Antibody swaps against bacterial 30S ribosomal protein S9

The target is bacterial 30S ribosomal protein S9: MEKESKPKIKEKFFHGLGRRKRATARVWLFDKKTETNPFTVNEMPIEAYFLGERAKEAYLEPFFTVGISHPLARFTATMKVTGGGKEAQIEAATLAFARSLVDFNETFRPLLSTKGLLRRDPREVERKKPYLRKARKAPQYSKR

The starting antibody Fv, numbered sequentially along each chain, is: VH: QVQLQQSGPELVRPGASVKMSCKASGYTFTYSEIHWVKQRPGQALEWIGMINPNNGQTTLNQKFRGKATLNVDKSSNTAYMQLSSLTSEDSAVYYCARHLFGTDYWGQGTTLTVSS VL: DIQMTQSPASLSASVGETVTITCRASENVGRLLTWYQQKQGKSPQLLVYNANILKEGVPSRFSGSGSGTQFSLKINSLQPEDFGGYFCQHTDEAPWTFGGGTKLEVK

All structures and effects described here come from computation, and none has been measured at the bench.

The first trial makes VH F101→I in CDR-H3 and VL T91→S in CDR-L3, and ranks worse than the start, which remains the current lead. VH F101 fills a largely hydrophobic patch formed by target I46, E47, K56, Y59, L60 and L72, while VL T91 only grazes target A73. The variant has no reliable pose, but a smaller, branched isoleucine plausibly covers that patch poorly.

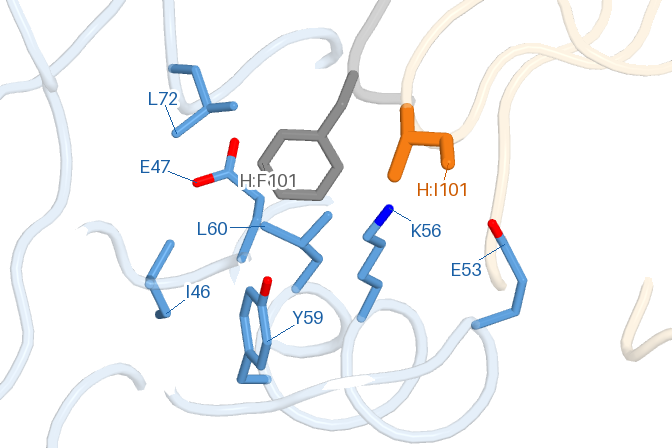
VH F101→I beside target I46, Y59, L60 and L72, with the old side chain gray, the new one orange and the target's residues blue. Throughout, dashed lines are the polar contacts of just the one model drawn; the discussion ignores those that don't recur across predictions.

The next trial, VH Y31→F in CDR-H1 with VL E56→L in CDR-L2, is predicted to improve binding and becomes the current lead. VH F31 gives up the tyrosine's hydrogen bond to target E61, but still lies against target E57 and E61 and now reaches target F64. VL E56 had no steady partner, whereas leucine rests on target E47 and A48. Both swaps add nonpolar contact on helical surface, and either could explain the gain.

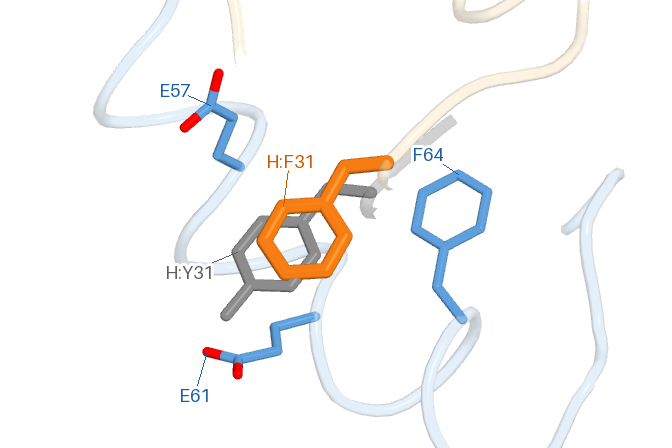
VH Y31→F with target E57, E61 and F64.

With VH Y27→N in CDR-H1 and VL L56→I, predicted affinity falls sharply, and the current lead stands. VH Y27 only skims target E53 and E57, though an aromatic here often supports the loop itself. Isoleucine changes the shape offered to target E47 and A48. No dependable pose emerges to tell these effects apart.

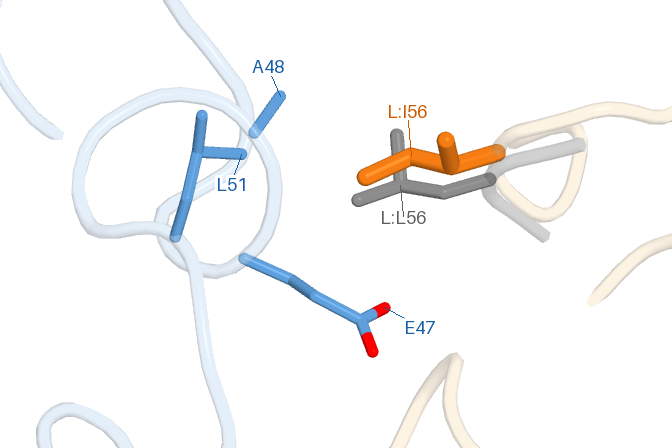
VL L56→I laid onto the earlier design's pose, with target E47, A48 and L51.

Pairing VH F31→H with VH H99→L in CDR-H3 is predicted to be very damaging, so neither is kept. The first puts a more polar ring where phenylalanine meets target E57, E61 and F64, and the second removes a ring lightly touching target H70. Both sites may prefer what they had, but the new pose is too uncertain to say.

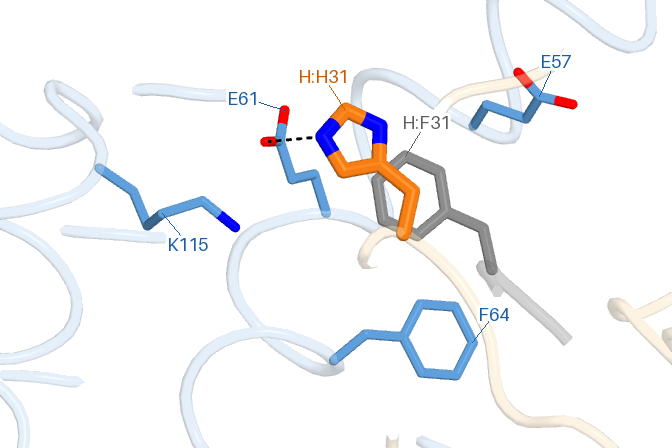
VH F31→H with target E57, E61, F64 and K115.

VH E33→N in CDR-H1 together with VH F101→Y ranks far worse and is dropped. VH E33 hydrogen-bonds to the target loop at S69 and H70, which a shorter, neutral asparagine may fail to do. Tyrosine would push a hydroxyl into the hydrophobic patch around target L60 and L72. Both explanations are inferences, since the variant cannot be placed with confidence.

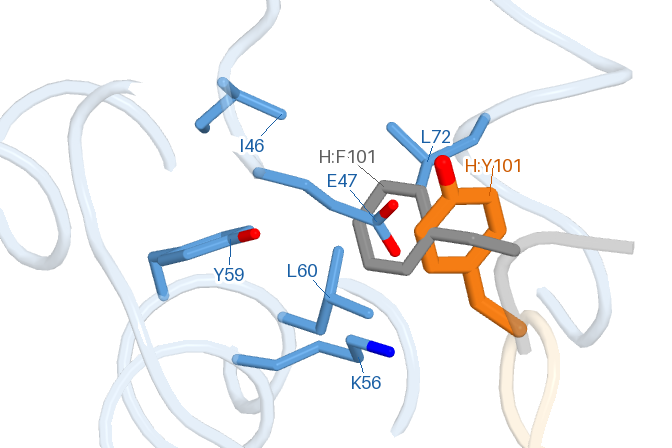
VH F101→Y with target I46, E47, K56, Y59, L60 and L72.

Combining VH N54→R in CDR-H2 with VL R31→A in CDR-L1 is predicted to be advantageous, and both enter the current lead. The longer side chain of VH R54 lies against target F64, which asparagine was only brushing. VL A31 loses the arginine's hydrogen bond to the backbone of target E35 but still touches that residue. Better coverage of the target's aromatic ring may help, as may less bulk beside its loop.

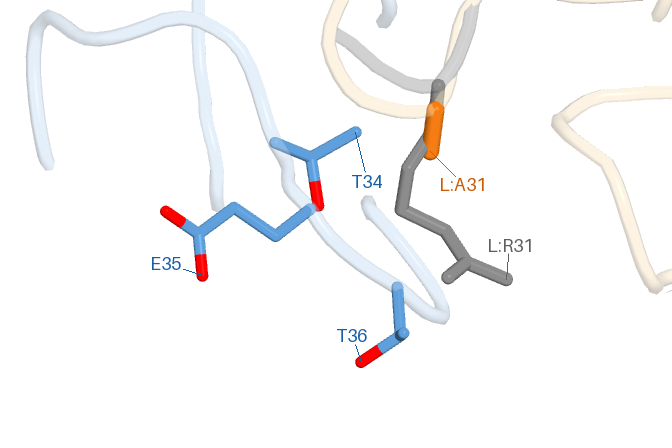
VL R31→A with target T34, E35 and T36.

VL N28→F in CDR-L1 and VL N50→P in CDR-L2 are predicted to be tolerated, with no gain to displace the current lead. VL position 28 trades contact with target E4 for target E35, and proline sits against target P38 as asparagine did. The hydrogen bond from VL Y49 to target E47 disappears, apparently at little net cost.

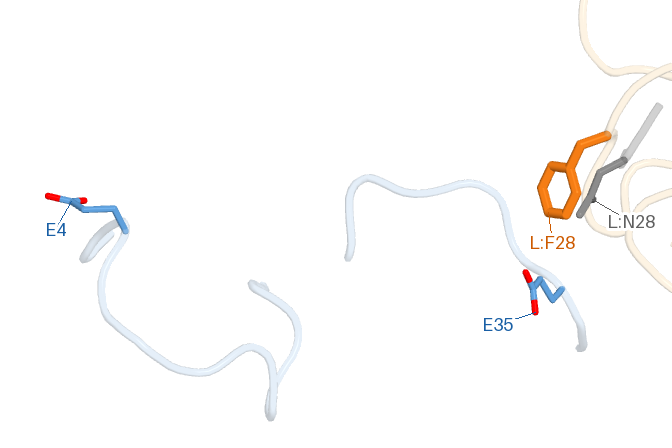
VL N28→F with target E4 and E35.

A trial of VH F101→L with the framework swap VL Y49→L is predicted to impair binding and is set aside. VH L101 occupies much the same patch and touches target K56, but no longer reaches target I46. VL L49 touches target E47 without the tyrosine's hydrogen bond and loses target L72. A new salt bridge from VH D104 to target K56 does not rescue the pair, which suggests that at least one of these rings matters.

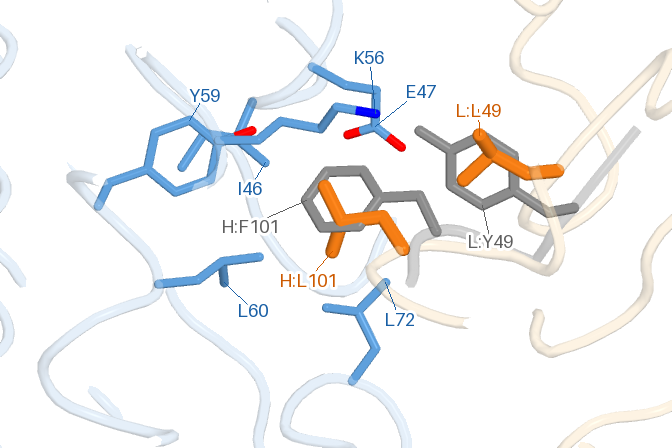
VH F101→L and VL Y49→L with target I46, E47, K56, Y59, L60 and L72.

Predicted affinity hardly moves with VL T91→S and VL D92→K in CDR-L3, and the current lead is unchanged. Neither residue at VL position 91 has a steady partner. Reversing the charge at VL position 92 removes salt bridges to target K3 and K33, so these appear to contribute little. The indifference to serine also hints that VH F101→I caused the loss in the first trial.

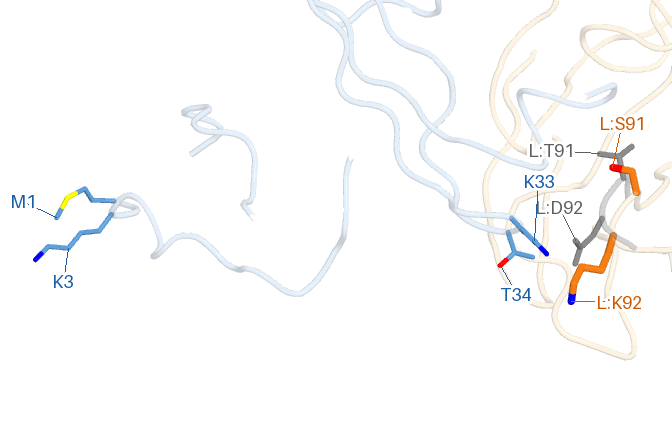
VL D92→K and VL T91→S with target M1, K3, K33 and T34.

VL I53→V in CDR-L2 plus VL A94→Y in CDR-L3 ranks better and gives a new current lead. Valine loosens the contact isoleucine made with target P38 and P45, just grazing them and target N37. Tyrosine comes within light reach of target H70, where alanine had no steady contact. Such faint contacts do not really explain the gain.

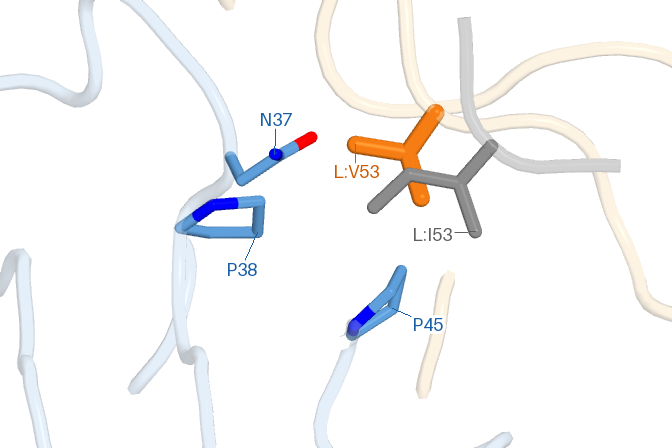
VL I53→V with target N37, P38 and P45.

VH Y27→G with VL L56→I is predicted to be very harmful, and both are discarded. Glycine leaves only a trace of contact with target E57 and none with target E53. VL I56 keeps target A48 and adds target E47, so it shows no obvious defect. Lost support for CDR-H1 would fit both swaps of VH Y27, but each came with this same isoleucine, so the blame stays unresolved.

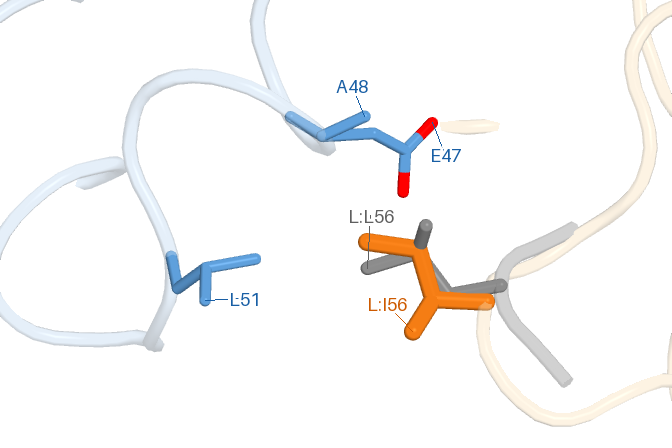
VL L56→I with target E47, A48 and L51.

Predicted affinity falls steeply with VH F31→G and VL Y49→R, leaving the current lead in place. Glycine gives up target E57 and E61 and hardly meets target F64. Arginine replaces the hydrogen bond to target E47 with a salt bridge, which looks attractive, yet the pair still loses. Stripping the ring from VH position 31 is a likely cost, though the arginine may contribute.

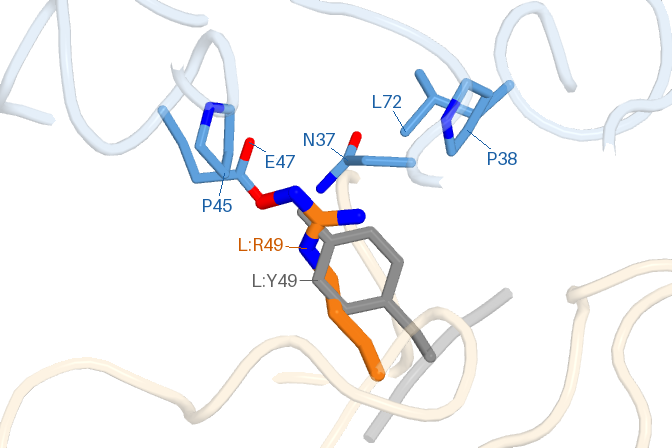
VL Y49→R with target N37, P38, P45, E47 and L72.

The pair VH S32→A in CDR-H1 and VH H99→Y is predicted to be helpful and joins the current lead. Neither serine nor alanine makes steady contact with the target, so any effect there is probably internal to the loop. VH Y99 lies against target H70, as histidine did. A larger ring may cover it better, although the unchanged contacts cannot establish that.

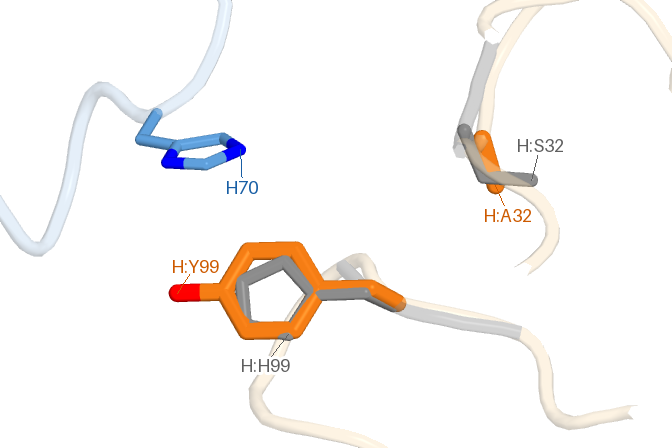
VH H99→Y and VH S32→A with target H70.

VH T28→D in CDR-H1 with VH L100→F in CDR-H3 ranks much worse and is not carried forward. Aspartate keeps the backbone hydrogen bond to target E57, but replaces the threonine's side-chain bond with a negative charge beside that glutamate. VH F100 retains target K56, L60 and F64 and adds target E57, while VL N50 loses its hydrogen bond to the backbone of target L72. Repulsion is the simplest reading, though crowding by the ring is possible.

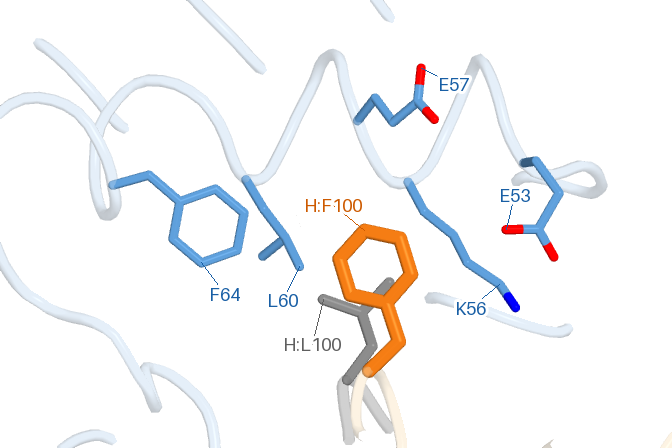
VH L100→F with target E53, K56, E57, L60 and F64.

Making VH R54→H and VL D92→T is predicted to impair binding severely, so the current lead holds. Histidine has no steady partner, and threonine exchanges the salt bridge to target K33 for a glancing touch. VL N50 also loses target L72, and VL L56 loses target A48. The earlier tolerance of lysine at VL position 92 casts suspicion on the histidine. However, VH R54 here shows only an unpromising approach to the like charge of target K115, so its contacts offer no explanation.

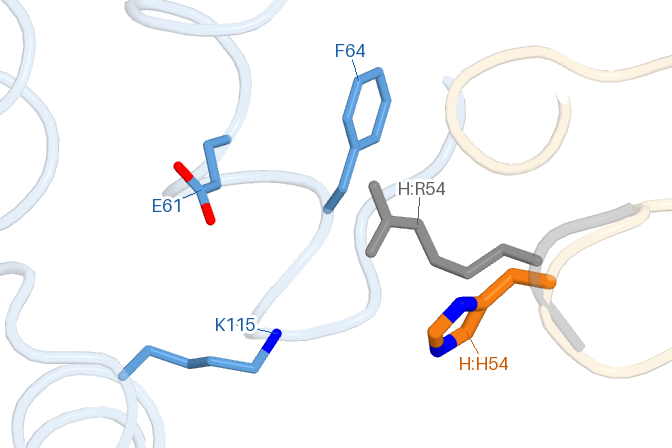
VH R54→H with target E61, F64 and K115.

The best design overall carries VH Y31→F, S32→A, N54→R and H99→Y with VL R31→A, I53→V, E56→L and A94→Y. It ranks far better than the start and has a confidently predicted interface: VH: QVQLQQSGPELVRPGASVKMSCKASGYTFTFAEIHWVKQRPGQALEWIGMINPRNGQTTLNQKFRGKATLNVDKSSNTAYMQLSSLTSEDSAVYYCARYLFGTDYWGQGTTLTVSS VL: DIQMTQSPASLSASVGETVTITCRASENVGALLTWYQQKQGKSPQLLVYNANVLKLGVPSRFSGSGSGTQFSLKINSLQPEDFGGYFCQHTDEYPWTFGGGTKLEVK

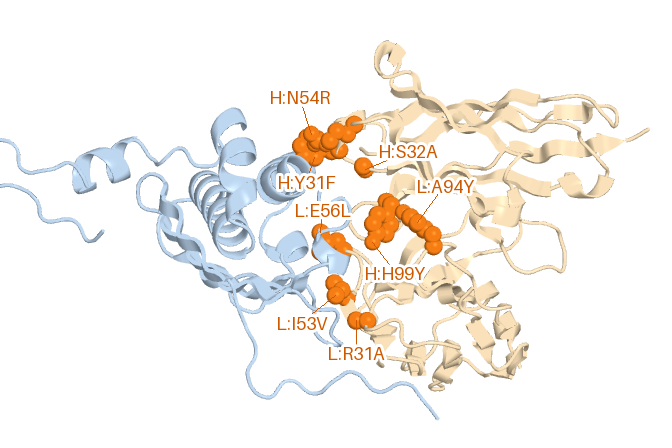
The whole final complex, with the target pale blue, the binder pale orange and side chains that differ from the start as orange spheres.

The predictions favor nonpolar cover on the target's helices: phenylalanine at VH 101 in the patch around target I46, Y59, L60 and L72, leucine at VH 100 against target L60 and F64, phenylalanine at VH 31 across target E57, E61 and F64, and leucine at VL 56 on target A48. Target H70 is met by the rings of VH Y99 and VL W96 and a hydrogen bond from VH E33. Neutral hydroxyls suit the target's glutamates, with VH T28 on target E57 and VL Y49 on target E47. The untested VH R98 keeps a salt bridge to target E53, whereas the bridge from VL D92 to target K33 seems dispensable.

Because swaps came in pairs, each preference is provisional. On balance the predictions favor retaining VH Y27 and R54 and a small residue at VL 31. They argue against shrinking the phenylalanines at VH 31 and 101 or making them more polar, placing an acid beside target E57, or counting on a new salt bridge to repay the loss of a well-seated ring.